Antibody variants against an acyl carrier protein

The target is an acyl carrier protein from Erwiniaceae, and the sequence used here may represent a single domain. The site consists mostly of loops, bordered by short pieces of helix and strand, and presents both hydrophobic and charged side chains.

Target sequence: MVDDTQARVMALIEPWNGRSLLTFRKKTLTPEMSLNLDMKLDPEDAAECLQNVFDAFGMDSDEVAFSRYYPKNPGEAIPLTIGMLVESARARQWCYD

Starting antibody Fv: VH: QVQLQESGPGLVKPSETLSLTCTVSGFSISDFSIHWVRQAPGKGLEWLGVITLSGDTKYNTPFTSRLTISVDTSKNQFSLKLSSVTAADTAVYYCARPTDDFAAHWGQGTLVTVSS VL: EIVLTQSPDFQSVTPKEKVTITCRASQSVVRNLHWYQQKPDQSPKLLIKHKSTLESGIPSRFSGSGSGTDFTLTINSLEAEDAATYYCQQAGGAPLTFGQGTKLEIK

Predicted complex (target, then binder):
């Protein structure tokens, strides 16, 4: 059986992948990219994106300690990477925090 | 200071080519794309096209056969040419510099009237 | 092409009122919806980016909400200087498109 978890997670994130007006193309998503620091999703968008991924894998997005990724002091933010979502989707549970 | 300023002839005869320049300052022309947007009198905004960082152009579908957007880095200028104009091409023409997927900096606009 | 339909086209408003303008997209743009203000004889000015993020220097009485296909611009206590035409703009698809505009006038 071919593991397509990463491809599935990226497809679920793709709606939040914006078109750059500088290049006029959508970015190529990679596991190293973060929703909060690279894609610069605001907290509401990140929560919706997480819920979209977690729902597809039968997971509860409330398990994410959201304040670690969107703290009051932005300089303290931990990257919320696509790879973290892929690993958690494979485990069918949030693997971080 | 980021500045964009459109300039052009003001009046163009039907069937001729409309030529505009957008002179920029306050940023490196090689680091940003420029979009062109127009607004017919009393009407809404219409996206015309873009020249990207790499020099690639994309044009809105109605203009693909008539529109040319180009850049001259030595002059800090972007150019727009629209061929075979009619009265429907009368509009204020804007250049705009995006920072990502939105345009935060706009020129003042220049009115081009197409009339005999 | 993604069509943006604003409502209303025109509204006569009284200072201090809460004003709501909607923008509906013909297909989802998720968060890639921006709002511009244009006063007479001026170029457009960015108000709100990515549906809800206020541009620097914009008064806090402006706010944005929505996602997907339905978006709202709100002015919570209208001031006379807010008389202008408002446009939504999407960058989720190509070509870039604008709504037809909503003109606000002071009564």
């Amino acid at each position: 059986m071919v593991d397509d978890t990463q491809a599935r997670v990226m497809a679920l994130i793709e709606p939040w992948n914006g078109r750059s007006l500088l290049t006029f193309r959508k970015k190529t998503l990679t596991p190293e990219m973060s929703l909060n620091l690279d894609m610069k999703l605001d907290p509401e968008d990140a929560a919706e994106c997480l819920q979209n991924v977690f729902d597809a894998f039968g997971m509860d997005s409330d398990e994410v300690a959201f304040s670690r990724y969107y703290p009051k002091n932005p300089g303290e933010a931990i990257p919320l990477t696509i790879g973290m979502l892929v690993e958690s989707a494979r485990a069918r549970q949030w693997c971080y925090d | 200071q980021v500045q964009l300023q459109e300039s052009g002839p003001g009046l163009v005869k039907p069937s001729e080519t409309l030529s505009l320049t957008c002179t920029v300052s306050g940023f490196s022309i090689s680091d940003f794309s420029i979009h062109w947007v127009r607004q017919a009198p009393g009407k809404g905004l219409e996206w015309l096209g873009v020249i990207t960082l790499s020099g690639d152009t994309k044009y809105n579908t109605p203009f693909t056969s008539r529109l040319t957007i180009s850049v001259d880095t030595s002059k800090n200028q972007f150019s727009l040419k629209l061929s075979s104009v009619t009265a429907a091409d009368t509009a204020v023409y804007y250049c705009a510099r995006p920072t990502d997927d939105f345009a935060a900096h706009w020129g003042q606009g220049t009115l081009v009237t197409v009339s005999s | 092409e993604i069509v943006l339909t604003q409502s209303p086209d025109f509204q006569s408003v009284t200072p201090k009122e809460k004003v709501t303008i909607t923008c509906r997209a013909s297909q989802s743009v998720v968060r890639n919806l921006h709002w511009y203000q244009q006063k007479p004889d001026q170029s457009p000015k960015l108000l709100i980016k990515h549906k809800s993020t206020l541009e620097s220097g914009i008064p806090s009485r402006f706010s944005g909400s929505g996602s997907g296909t339905d978006f709202t611009l709100t002015i919570n206590s209208l001031e006379a200087e807010d008389a202008a035409t408002y446009y939504c703009q999407q960058a989720g698809g190509a070509p870039l498109t604008f709504g037809q505009g909503t003109k606000l006038e002071i009564k």

Every structure here is predicted, and every binding outcome is calculated from the modelled interface rather than measured. Residues are numbered sequentially along each chain, not by an antibody convention.

In the starting model, target L21 and F24 lie against residues from both antibody chains. The heavy chain also meets target L22 and T23, while the light chain reaches P15, W16, M39, L41 and D45. Each variant is built on the incumbent, the best design so far, and compared with it.

The first variant carries light-chain R31K in CDR-L1, where arginine hydrogen-bonds to the backbone of target M39 and rests against L41 and D45. Predicted binding is greatly reduced, and the starting design stays. The variant cannot be placed reliably on the target, so its contacts are unknown. Lysine keeps the positive charge, which suggests that arginine's shape or hydrogen bonding matters here.

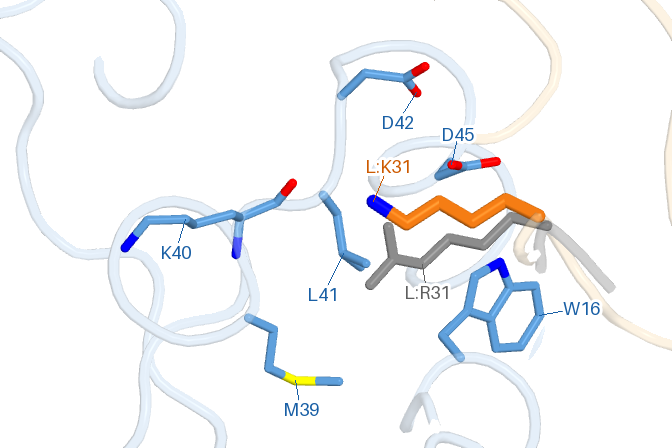
Light-chain R31K is laid onto the earlier pose, with the old side chain gray, the new one orange and target residues, including M39, L41 and D45, blue. Only one of the repeated predictions is pictured each time, with dashes for its possible hydrogen bonds; only those that persist from model to model count as bonds in the text.

Heavy-chain F32W enlarges a CDR-H1 ring that only grazes target L22. The mutation is predicted to be neutral and is not kept. Tryptophan finds no consistent partner on the target, so its extra surface probably goes unused.

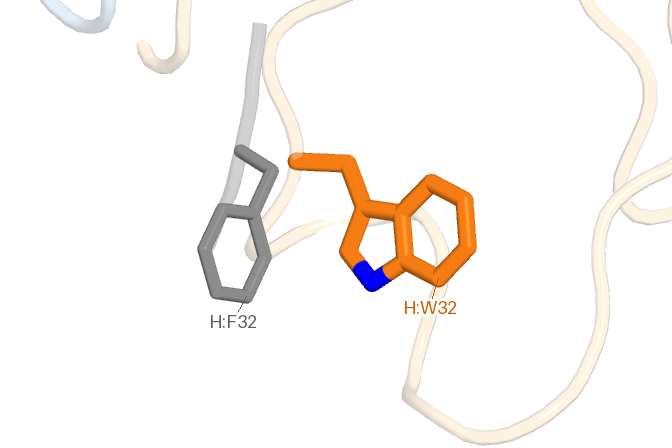
Heavy-chain F32W is shown with the old binder laid onto the new pose and no target residue near enough to draw.

Heavy-chain T99E and D101N change CDR-H3 together. The threonine lightly touches target L22, and the aspartate has marginal contact with R19 and L21. Predicted binding is essentially unchanged, and neither mutation is retained. Heavy-chain E99 has no stable target contact, while N101 hydrogen-bonds to the target R19 backbone and lies against L21. The two effects may be small or may cancel.

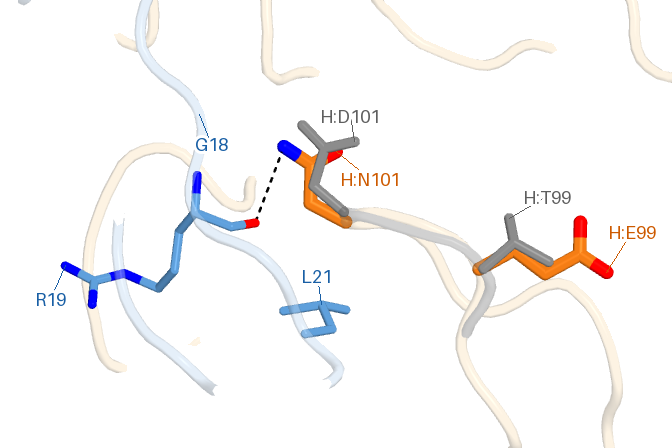
Heavy-chain T99E and D101N appear with target G18, R19 and L21.

In CDR-L3, light-chain A91T replaces an alanine that just reaches target R19 and L21. Predicted affinity is much higher, and this variant becomes the incumbent. Threonine packs against target L21, and contacts appear elsewhere: heavy-chain D100 hydrogen-bonds to target S20, heavy-chain D101 forms a salt bridge with K27, and light-chain R31 bonds to the W16 backbone. The small branched side chain may seat the target loop better against both chains.

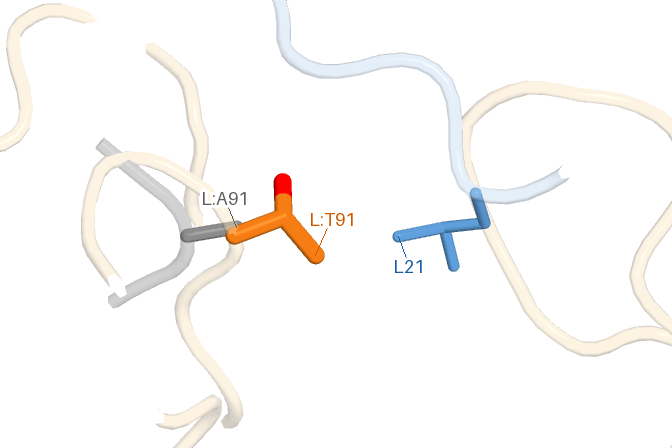
Light-chain A91T is shown beside target L21.

Light-chain R31K is now tested with T91 present. Here arginine hydrogen-bonds to the backbones of target W16 and M39 and lies against L41 and D45. The variant comes out far behind in the prediction, so arginine stays. Lysine keeps only the L41 contact, and the salt bridge from heavy-chain D101 to target K27 also disappears. A guanidinium group can donate hydrogen bonds across a broad edge, an arrangement that lysine's amino group probably cannot reproduce.

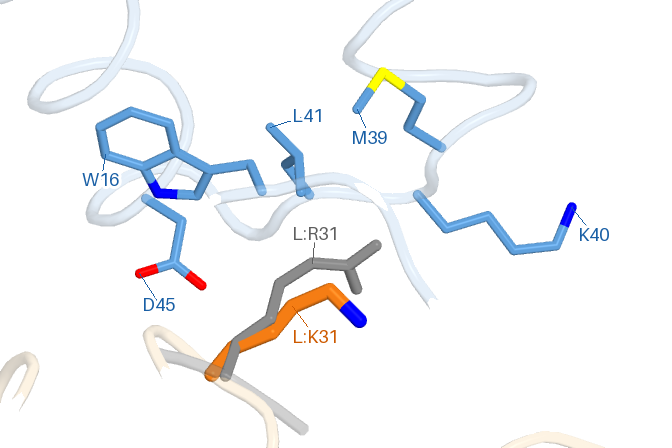
Light-chain R31K is drawn with target W16, M39, K40, L41 and D45.

Light-chain K51R makes the opposite exchange in CDR-L2, where lysine forms salt bridges with target D42 and D45. The calculation strongly disfavors it, and the incumbent stands. Arginine pairs with target D45 and E48 instead. Light-chain R31 gains a salt bridge to D45 but loses its bond to W16, and heavy-chain D101 parts from target K27. The longer side chain seems to shift the pairing along the acidic patch, at a cost to other contacts.

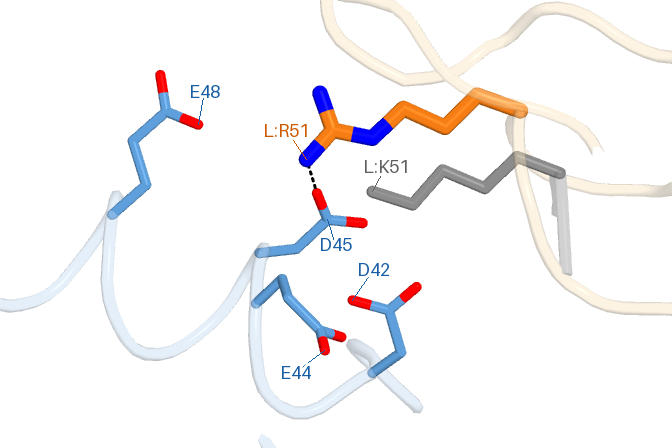
Light-chain K51R appears with target D42, E44, D45 and E48.

Heavy-chain D101G removes the CDR-H3 carboxylate that pairs with target K27. Predicted affinity is much lower, and the mutation is dropped. Glycine merely brushes target L21, while neighboring heavy-chain D100 loses its hydrogen bonds to target S20 and the L21 backbone, along with its own salt bridge to K27. Besides removing a charge, glycine may loosen the loop.

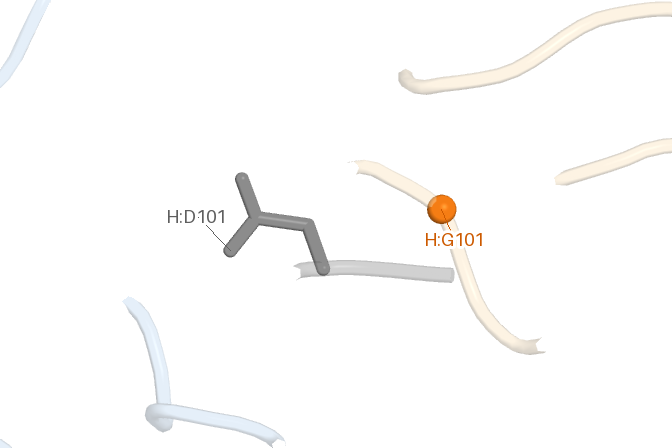
Heavy-chain D101G is shown with the old binder laid onto the new pose and no target residue within drawing range.

Light-chain N32H alters a CDR-L1 asparagine that hydrogen-bonds to the target N17 backbone. Predicted binding is improved, and H32 joins T91 in the incumbent. Histidine bonds to the backbones of target P15 and N17 and packs against W16 and N17. Heavy-chain P98 gains contact with target L22, although heavy-chain D100 loses its S20 bond and light-chain T91 eases away from L21. A ring that can both pack and hydrogen-bond plausibly helps in this background.

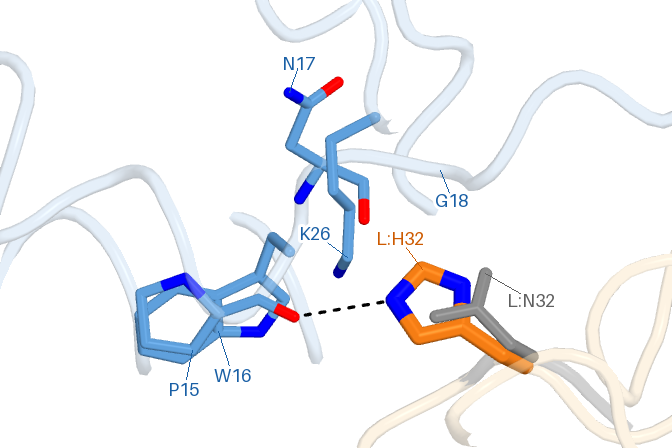
Light-chain N32H is drawn with target residues including P15, W16 and N17.

Light-chain T91N puts an amide in place of the threonine, which now only skims target R19 and L21. The mutation is predicted to be deleterious, so threonine remains. Asparagine hydrogen-bonds to the target R19 backbone and packs against L21, and light-chain H32 and A94 gain contacts with G18 and R19, respectively. However, hydrogen bonds from heavy-chain L53 to target L22 and from light-chain H32 to N17 are lost. The local gains may come with a poorer fit of the loop as a whole.

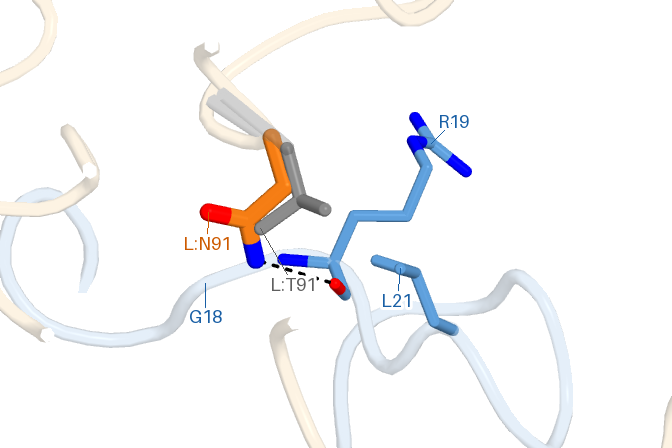
Light-chain T91N appears with target G18, R19 and L21.

Heavy-chain D101E adds a methylene group to the acid that pairs with target K27. This variant comes out ahead in the prediction and becomes the incumbent. Glutamate preserves the salt bridge and also packs against target G18, R19 and K27, while light-chain T91 regains its hold on L21. The extra length probably lets the side chain lie along the loop while still reaching the lysine.

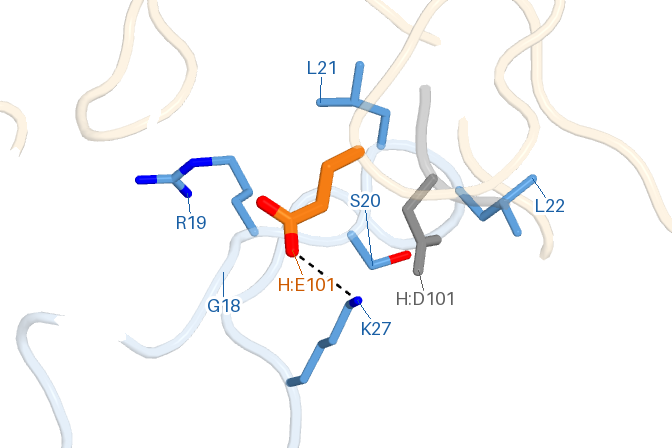
Heavy-chain D101E is shown with target G18 through L22 and K27.

The next variant combines heavy-chain S33H in CDR-H1 with F102Y in CDR-H3. The serine hydrogen-bonds to the target L21 backbone and rests against L22, whereas the phenylalanine has little contact with L21. Predicted binding is sharply reduced, and both mutations are discarded. Histidine loses the hydrogen bond and scarcely meets L22, and tyrosine remains peripheral. Packing of heavy-chain T52 against target T23 and of heavy-chain E101 against K27 is also lost. Crowding at position 33 is a plausible cause, but neither mutation is tested alone.

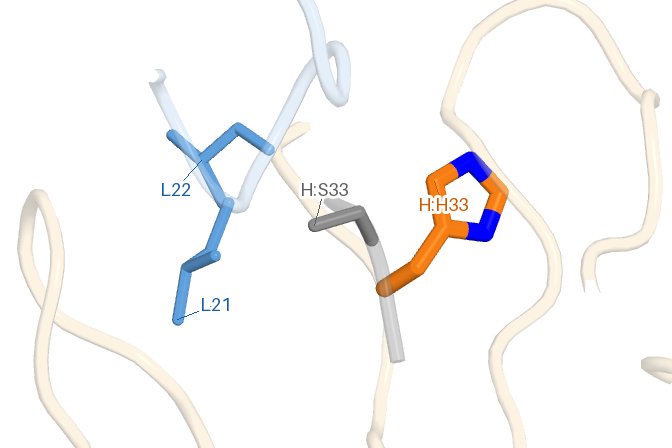
Heavy-chain S33H is drawn with target L21 and L22.

Light-chain H32N restores asparagine where histidine bonds to the target P15 and N17 backbones and touches W16. Predicted affinity is about the same, so the incumbent keeps histidine. Asparagine retains only the N17 bond, but the backbone of light-chain G92 gains a hydrogen bond to target R19. This may compensate, and histidine's earlier advantage appears to depend on the background, which now includes heavy-chain E101.

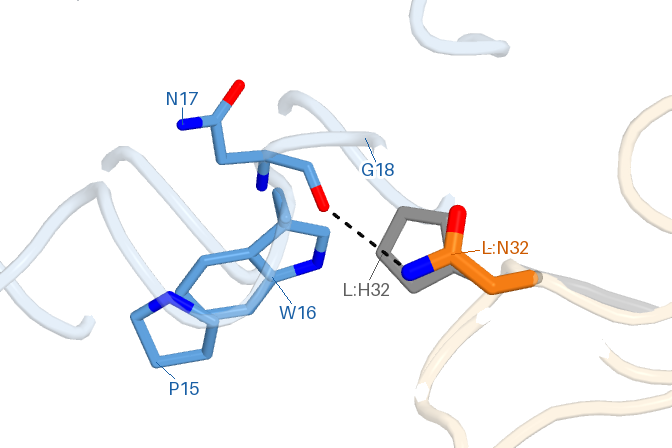
Light-chain H32N appears with target P15, W16, N17 and G18.

Heavy-chain K58P and A103L are introduced together. The CDR-H2 lysine lies against target F24, and the CDR-H3 alanine is just within reach of L21. The pair is favored by the calculation, and both enter the incumbent. Proline maintains the F24 contact, and leucine now packs against L21. Nonpolar side chains should suit these hydrophobic partners, although the gain cannot be assigned to either mutation.

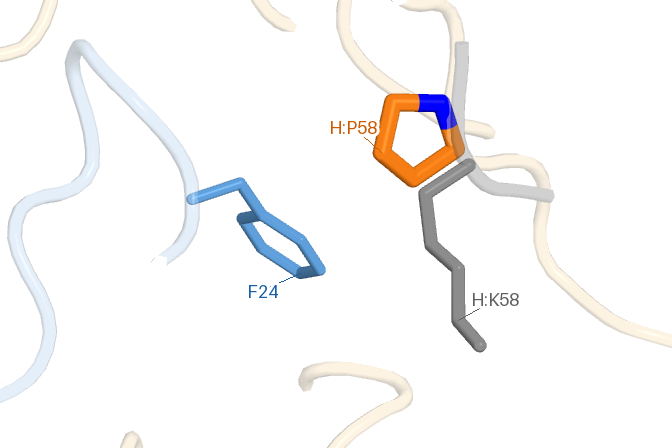
Heavy-chain K58P is shown beside target F24.

Heavy-chain S54A removes the hydroxyl from a CDR-H2 serine in glancing contact with target R25. Predicted binding is effectively unchanged, and serine stays. Alanine makes no persistent target contact, consistent with a position that contributes little.

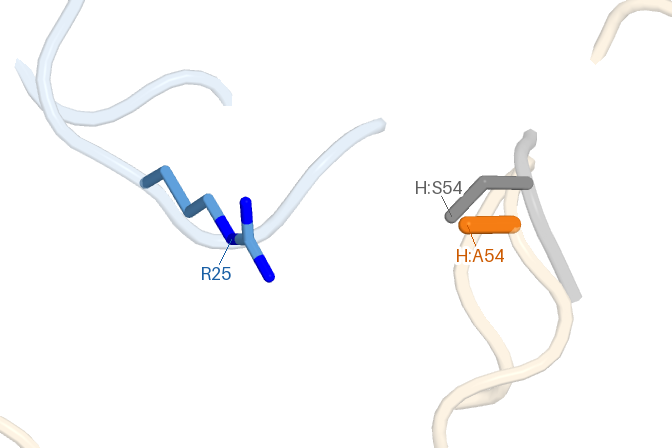
Heavy-chain S54A is drawn with target R25.

Heavy-chain V50I in CDR-H2 and light-chain A94D in CDR-L3 change residues that both pack against target F24. The combination is predicted to be neutral and is not adopted. Both replacements still meet F24, and new hydrogen bonds join heavy-chain S33 to the target L22 backbone and the light-chain G93 backbone to R19. The contacts do not explain why these additions bring no benefit.

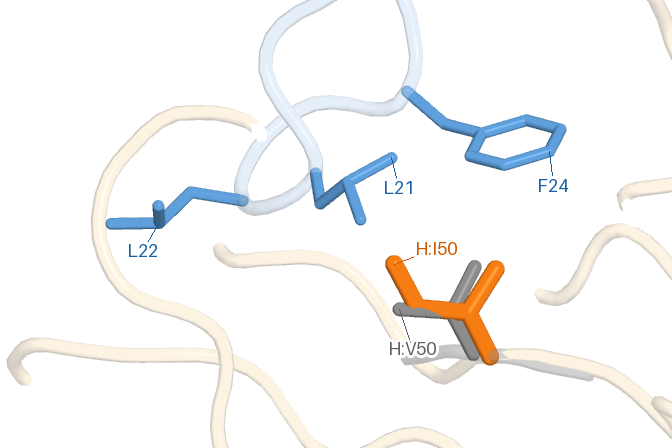
Heavy-chain V50I appears with target L21, L22 and F24.

The best design overall carries light-chain N32H and A91T with heavy-chain K58P, D101E and A103L. It comes out far ahead of the starting antibody in the prediction, and its interface is modelled with confidence.

Final antibody Fv: VH: QVQLQESGPGLVKPSETLSLTCTVSGFSISDFSIHWVRQAPGKGLEWLGVITLSGDTPYNTPFTSRLTISVDTSKNQFSLKLSSVTAADTAVYYCARPTDEFLAHWGQGTLVTVSS VL: EIVLTQSPDFQSVTPKEKVTITCRASQSVVRHLHWYQQKPDQSPKLLIKHKSTLESGIPSRFSGSGSGTDFTLTINSLEAEDAATYYCQQTGGAPLTFGQGTKLEIK

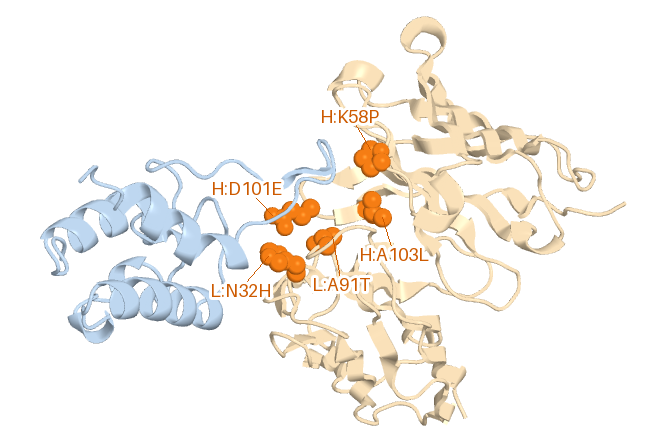
The whole final complex shows the target in pale blue, the binder in pale orange and the side chains that differ from the start as orange spheres.

The predictions favor a binder that surrounds target L21 and F24 with mostly nonpolar surface while hydrogen-bonding to the nearby backbone. Heavy-chain P98 and L103 and light-chain T91 and L96 meet L21, with threonine preferred over alanine or asparagine at 91. Heavy-chain W47, V50 and P58 and light-chain A94 and L96 meet F24, though P58 and L103 are supported only as a pair. Heavy-chain S33, H35, L53 and D100 hold the backbone of target L21 and L22.

Around this core, the calculation favors particular charged side chains: arginine at light-chain 31 for the target W16 and M39 backbones, lysine at light-chain 51 for the acidic patch of D42, E44 and D45, and glutamate at heavy-chain 101 for K27. Light-chain 32 suits histidine, with asparagine comparable once that glutamate is present. The predictions argue against exchanging lysine and arginine at light-chain 31 or 51, placing glycine at heavy-chain 101, or combining heavy-chain S33H with F102Y. The mutations tried at the rim, at heavy-chain 32 and 54, make little predicted difference.